Mutating a nanobody against a bacterial DUF4440 domain-containing protein

The target, a DUF4440 domain-containing protein: MDSPEAVLADEVRRLIEVVEQKRYSAMLASDVAALEDLLDDNLVYTHSFGERDDKAGYLEKVANRFFVYHEIHHSSERIIVRERCAIVAGTMRAKATVGTAIREINNSCMAVWGKSGNQWRLLAYQPTPLAG

The starting nanobody, numbered sequentially rather than by an antibody scheme: QVQLVETGGGLVQPGGSLRLSCTASGFDFSEEPMTWYRQAPGKQRELVAVILTSPGRTNYTDSVRGRFTISRDNTKNMVYLQMNSLKPEDTAVYYCNVYGSDSWGQGTQVTVSS

Co-folded model of the target and the binder:
């Protein structure tokens, strides 16, 4: 019989899968309002080639359509839950327009979610491009 | 802000019953697992029961399994703990919470006198 702690950890993994899907759906839709709710105020977002944005910078690029995603395929291969923190290790493949260029994205990635107030929000994102 | 108000505690004889209530606000109640903890004097706060968002998904620490029942009412943003067959070792301040919150109510005292 599972402990209440184990049951809670499993439920948190499910909740993190939900917010991960919401984030990628909001990216596909260029939904600034949804992203604002999902991103932590202290966000450290690293892009594929090492550029970093804070929350305001990331949202500005979405609002100005500097990044436009045309398709995203993602998986959450492992989710580690620790108190108010969850770490997602996964992959992300996408086709996007970045500025005026179409990019094929194939990344191994780590996402860190923090519980701020009573909401899970993305605190950090770090991709590593996978070599062809 | 997360706010939690526990009620329903009291003094009861061994073998008796009490029903605790918790009113919760400041978050999306129906989308969060809810918990009951207790803290006896000089001891650390311990998790007693959990209720998930899925109907019927509950779990309990071994010392209360079969005696305590956690339930929730999402229309009233309330969590309950029905405590039966109470023992002196159940004496504690009882707290509800939402998982991962560092905000706590005042709790409600349950005293089971021998």
């Amino acid at each position: 019989m599972d402990s209440p702690e184990a049951v809670l950890a499993d439920e948190v993994r499910r909740l993190i899968e939900v917010v991960e899907q919401k984030r990628y759906s909001a990216m596909l839709a260029s939904d600034v309002a949804a992203l604002e709710d999902l991103l932590d105020d202290n966000l450290v977002y690293t892009h594929s080639f090492g550029e970093r944005d804070d929350k305001a910078g990331y949202l500005e690029k979405v609002a100005n359509r500097f990044f436009v995603y045309h398709e995203i395929h993602h998986s959450s291969e492992r989710i580690i839950v620790r108190e108010r923190c969850a770490i997602v290790a996964g992959t992300m493949r996408a086709k996007a327009t970045v500025g005026t260029a179409i990019r094929e994205i194939n990344n191994s990635c780590m996402a860190v979610w923090g519980k701020s107030g009573n909401q899970w929000r993305l605190l950090a994102y770090q991709p590593t491009p996978l070599a062809g | 802000q997360v706010q939690l108000v526990e009620t329903g505690g009291g003094l009861v004889q061994p073998g008796g019953s009490l029903r605790l209530s918790c009113t919760a606000s400041g978050f999306d109640f129906s989308e969060e697992p809810m918990t009951w903890y207790r803290q006896a004097p000089g001891k650390q706060r311990e998790l007693v029961a959990v209720i998930l968002t899925s109907p019927g998904r509950t779990n309990y620490t071994d010392s209360v399994r079969g005696r305590f029942t956690i339930s929730r009412d999402n229309t009233k943003n309330m969590v309950y703990l029905q405590m039966n067959s109470l023992k002196p070792e159940d004496t504690a301040v009882y707290y509800c919470n939402v998982y991962g919150s560092d905000s706590w109510g005042q709790g409600t005292q349950v005293t089971v006198s021998s």

All structures and outcomes here were computed predictions, with nothing measured in the laboratory.

1. The predicted effect of Leu52Asn with Val98Leu on binding was severely detrimental, and the starting design was kept. Leu52 in CDR2 had packed against Val7 and Glu11 on a target helix, and Val98 in CDR3 against target Asn118. The mutant could not be placed reliably on the target. Polar asparagine may have suited that greasy contact poorly, but either mutation could have been responsible.

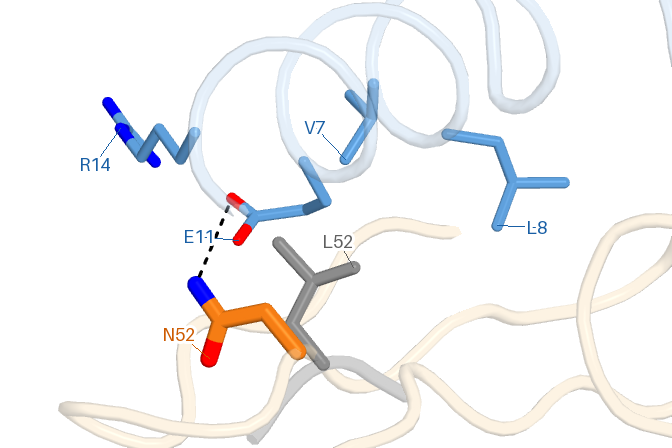
Leu52Asn near target Val7, Leu8, Glu11 and Arg14, with the old side chain gray, the new one orange and target residues blue. Here and below, any dashes link polar atoms that lie close in one sampled model; the text counts only contacts that most of the models share.

2. Tyr99Pro improved predicted affinity over the starting design and was carried forward. In CDR3, tyrosine had packed against target Leu8 and Val12 and hydrogen-bonded to the backbone of target Glu83. Proline retained only the Leu8 contact and the position's backbone hydrogen bond to target Lys115. Since contacts were lost, the benefit may have come from proline stiffening the loop.

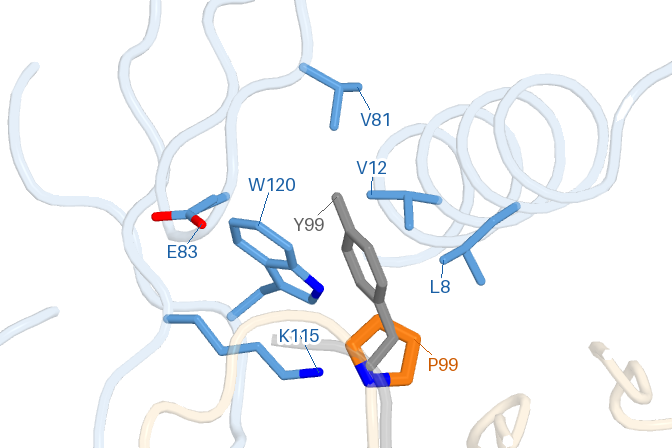
Tyr99Pro with target Leu8, Val12, Glu83 and Lys115.

3. When Pro33Phe was introduced, the predicted complex was much weaker than with the best design so far, and the mutant was dropped. Pro33 in CDR1 had rested against target Leu8 and Glu11, whereas phenylalanine gave no dependable binding arrangement. The large ring may have crowded the helix, or the loop may have needed proline's constraint.

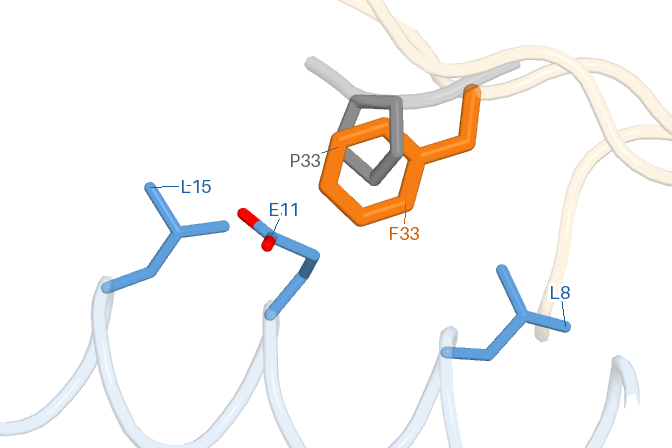
Pro33Phe beside target Leu8, Glu11 and Leu15.

4. Once Thr53Tyr was in the sequence, expected affinity was far lower, so threonine stayed. In the best design so far, this CDR2 residue only grazed target Glu11 and Arg14, yet the mutant had no convincing position on the target. A light contact probably did not mean there was room for an aromatic ring.

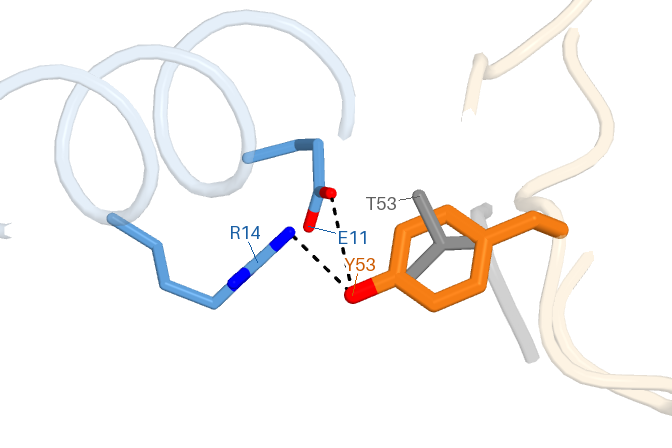
Thr53Tyr beside target Glu11 and Arg14.

5. The predicted effect of Glu32Asp with Arg57Asp was roughly neutral, and neither was adopted. The shorter acid at CDR1 position 32 preserved the salt bridge to target Lys115 and added a hydrogen bond to target Asn118. Position 57 in CDR2 made no lasting contact with either charge. Elsewhere, the backbone of nanobody Thr53 gained a hydrogen bond to target Glu11, but the extra contacts brought no net benefit.

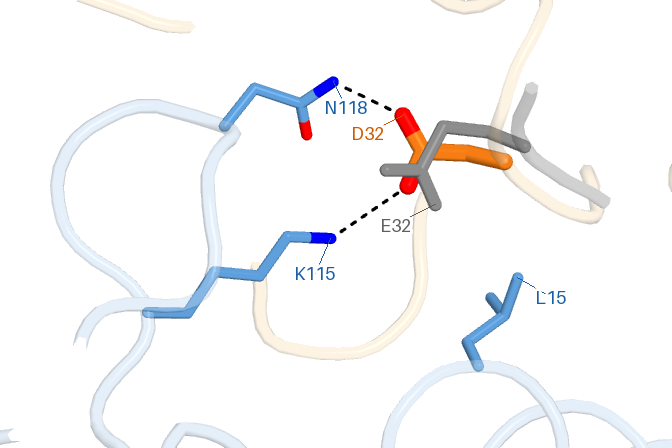
Glu32Asp with target Leu15, Lys115 and Asn118.

6. Glu31Ser with Gly100Ser sharply diminished predicted affinity versus the best design so far, and both were discarded. Glu31 in CDR1 had merely brushed target Leu15, while Gly100 in CDR3 had hydrogen-bonded through its backbone to target Arg84. No trustworthy complex emerged for the mutant. Glycine permits backbone angles that other residues disfavor, making its loss a plausible but unproven cause.

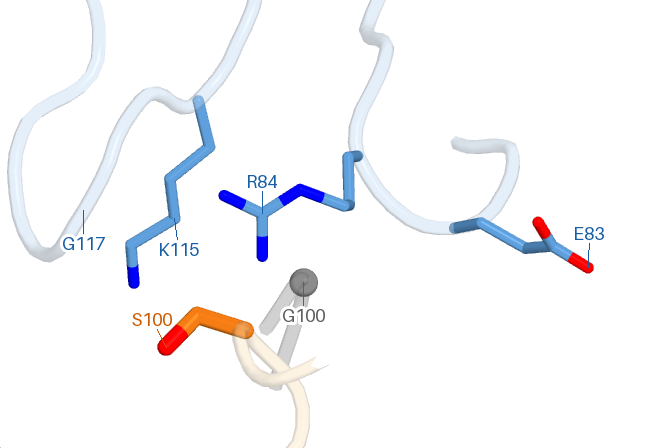
Gly100Ser near target Glu83, Arg84 and Lys115.

7. When Ser101Gly and Asp102Leu were introduced in CDR3, the predicted complex was tighter, and this mutant became the best design so far. Position 101 stayed in faint contact with target Arg84, while position 102 traded a salt bridge to that arginine for packing against it. Nanobody Pro99 shifted from target Leu8 to Val12. Arginine's long carbon chain can accommodate leucine, and exposed salt bridges often contribute little, though the two mutations' contributions could not be separated.

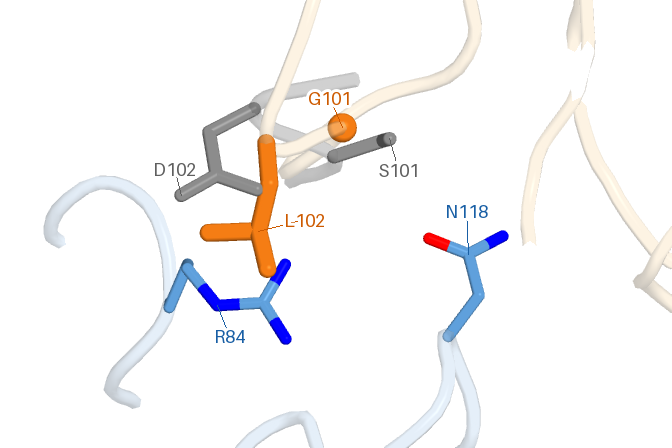
Asp102Leu and Ser101Gly near target Arg84 and Asn118.

8. Once Pro99Tyr and Leu102Glu were in the sequence, expected affinity was lower, and both were set aside. Tyrosine added packing against target Leu8 and Glu83, and glutamate formed a salt bridge with target Arg84 while still lying against it. Those richer contacts did not explain the decline. It agreed with the earlier preference for Pro99, leaving glutamate's own effect uncertain.

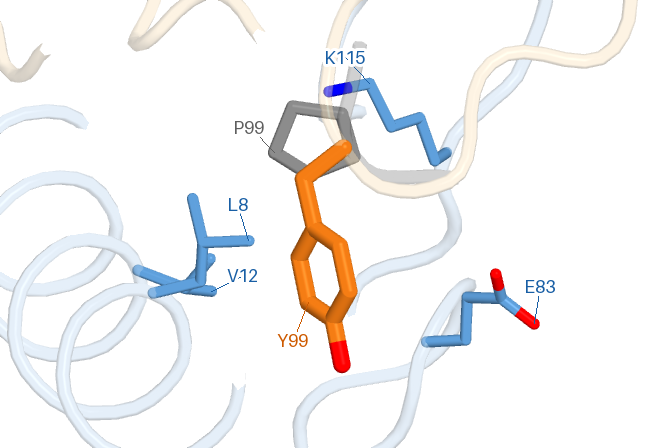
Pro99Tyr with target Leu8, Val12, Glu83 and Lys115.

9. The predicted effect of Val98Asn was detrimental, so valine was retained. In the best design so far, Val98 no longer touched the target consistently, and asparagine only skimmed target Lys115 and Asn118. Nanobody Pro99 regained its contact with target Leu8. These small changes offered little explanation, although valine may have supported the shape of CDR3.

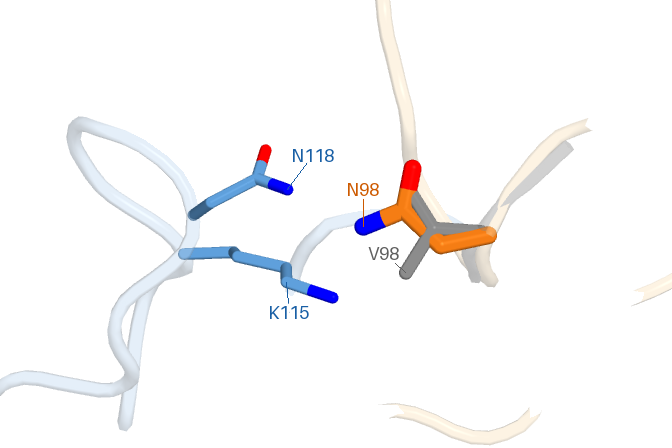
Val98Asn near target Lys115 and Asn118.

10. Glu32Phe with Asn59Arg greatly diminished predicted affinity, and the mutant was abandoned. Glu32 had supplied the salt bridge to target Lys115, which phenylalanine cannot form. Asn59 in CDR2 had hydrogen-bonded to the backbone of target Asp2 and packed against target Pro4 and Val7. With both replaced, the nanobody's placement was too uncertain to interpret, and either loss might have sufficed.

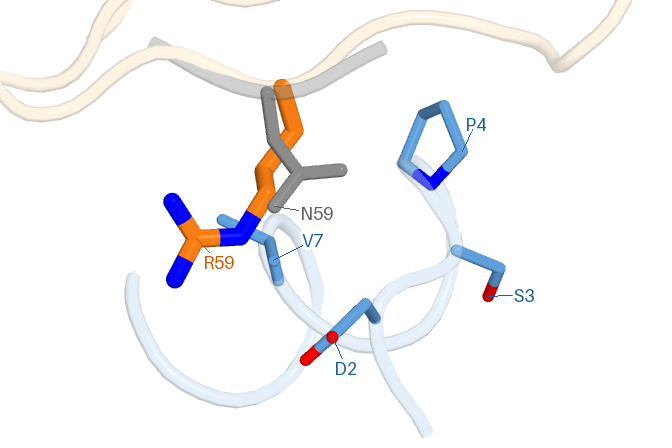
Asn59Arg beside target Asp2, Ser3, Pro4 and Val7.

11. When Gly100Gln was introduced, the predicted complex was weaker, and glycine remained. Glutamine kept the backbone hydrogen bond to target Arg84 and added packing against target Glu83. However, nanobody Glu32 exchanged its salt bridge to target Lys115 for a hydrogen bond to target Asn118, and nanobody Val50 lost target Leu8. Accommodating a side chain here apparently disturbed the wider interface.

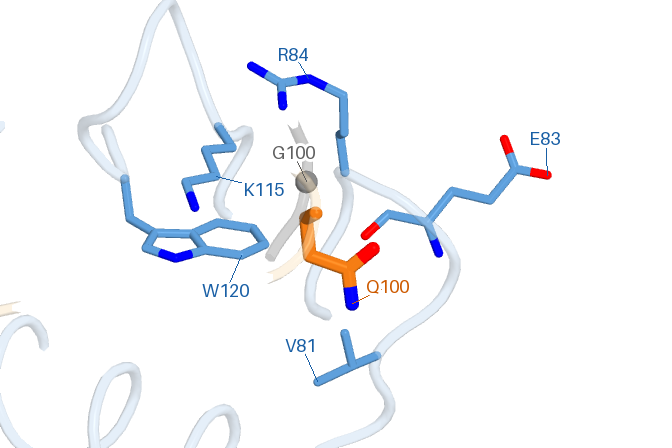
Gly100Gln among target Val81, Glu83, Arg84, Lys115 and Trp120.

12. Once Asp28Thr in CDR1 and Ser54Asp in CDR2 were in the sequence, expected affinity was higher, and this mutant became the best design so far. Neither position made a persistent target contact before or after, although nanobody Val50 gained packing against target Val7. Any benefit was probably indirect and could not be assigned to either mutation.

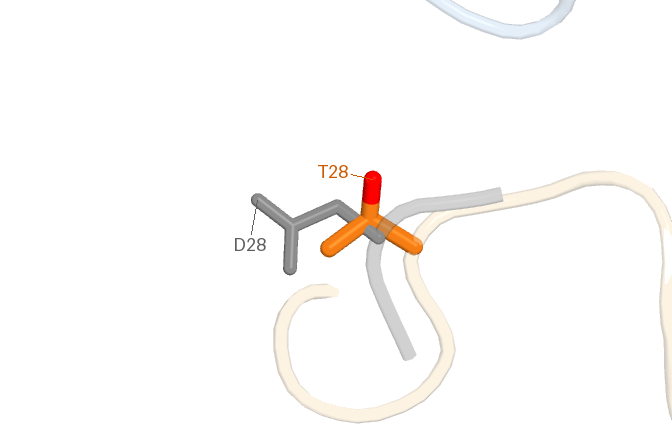
Asp28Thr, with no target residue near enough to be drawn.

13. The predicted effect of Leu102Phe was detrimental, and leucine was kept. Phenylalanine packed against target Arg84 as leucine had, but nanobody Val50 lost its contact with target Val7. Aromatic rings often stack well on arginine, yet here the larger, stiffer side chain may have nudged the nanobody out of position.

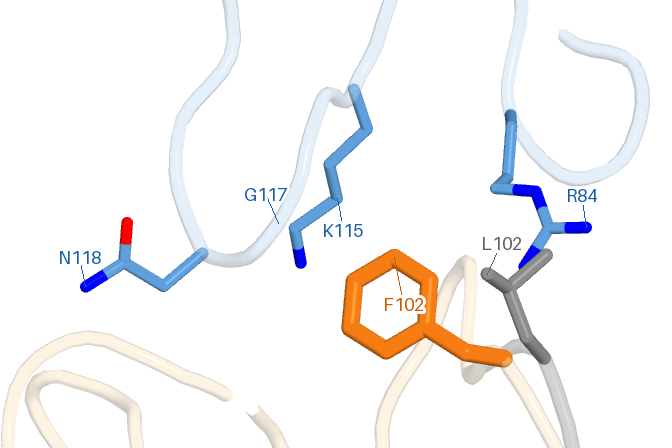
Leu102Phe near target Arg84, Lys115 and Asn118.

14. Pro33Ile with Gly100Ala left predicted affinity far below that of the best design so far, and neither was kept. Isoleucine still touched target Leu8 and Glu11, while alanine preserved the backbone bond to target Arg84 and reached target Glu83. However, nanobody Thr35 and Val50 both lost target Leu8, and Val50 also lost target Val7. Each position had already suffered when mutated alone, so both mutations may have contributed.

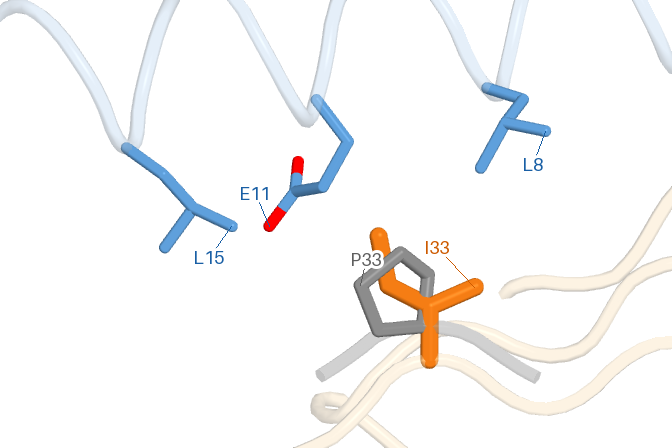
Pro33Ile beside target Leu8, Glu11 and Leu15.

15. When Arg57Phe and Leu102Phe were introduced together, the predicted complex was much weaker, and the pair was rejected. Position 57 still had no stable target contact, and position 102 still lay against target Arg84. The drop exceeded that for Leu102Phe alone, suggesting an added cost from Arg57Phe that the contacts did not account for.

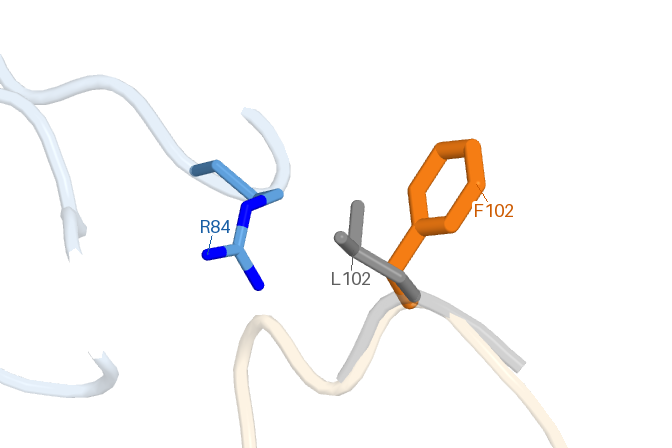
Leu102Phe beside target Arg84.

16. Once Glu31Leu and Pro33Met were in CDR1, expected affinity was far lower, and both were discarded. Position 31 moved its slight contact from target Leu15 to Asn118, while methionine still packed against target Leu8 and Glu11. Nanobody Arg57 gained a salt bridge to target Glu11, but nanobody Thr53 lost its backbone bond to that residue, and packing against target Val7 and Val12 loosened. Losing proline may have reshaped the loop, though Glu31Leu could have shared the blame.

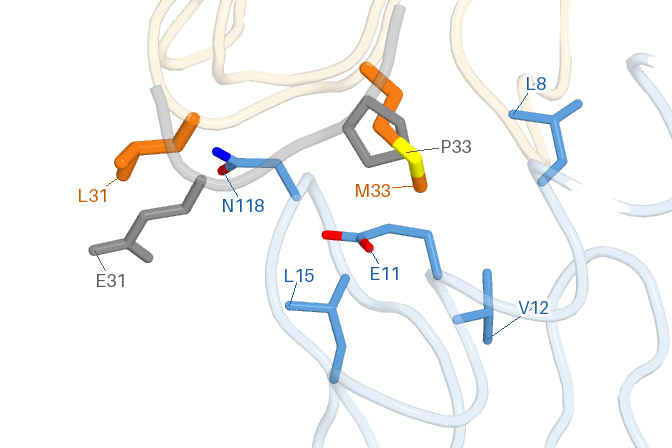
Pro33Met and Glu31Leu with target Leu8, Glu11, Val12, Leu15 and Asn118.

The best design overall came from mutant 12 and carried Asp28Thr, Ser54Asp, Tyr99Pro, Ser101Gly and Asp102Leu. Its predicted binding was far better than the starting design's, although the modelled interface was only moderately certain.

The final sequence: QVQLVETGGGLVQPGGSLRLSCTASGFTFSEEPMTWYRQAPGKQRELVAVILTDPGRTNYTDSVRGRFTISRDNTKNMVYLQMNSLKPEDTAVYYCNVPGGLSWGQGTQVTVSS

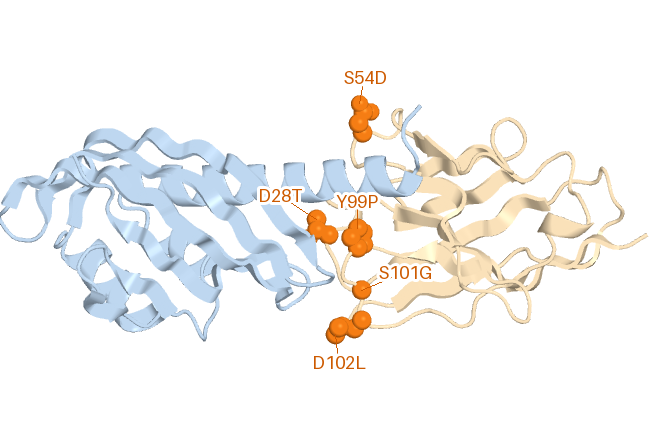
The whole final complex, with the target pale blue, the nanobody pale orange and side chains that differ from the start as orange spheres.

The predictions favored compact, mostly nonpolar side chains against the target helix. Nanobody Pro33, Thr35, Leu47, Val50 and Leu52 covered the face running from target Pro4 to Glu11, and nanobody Pro99 met target Val12. Polar groups completed the interface: an acid at nanobody position 32 for target Lys115, Thr53 for target Glu11 and Arg14, and Asn59 for the backbone of target Asp2. In CDR3, the predictions favored Val98, then Pro99 and Gly100 with their backbone bonds to target Lys115 and Arg84, and leucine at 102 alongside Gly101. They argued against replacing Pro33, adding a side chain at 100, or placing aromatic rings at 53, 99, 102 and probably 57. Extra contacts alone were a poor guide to predicted affinity against this target.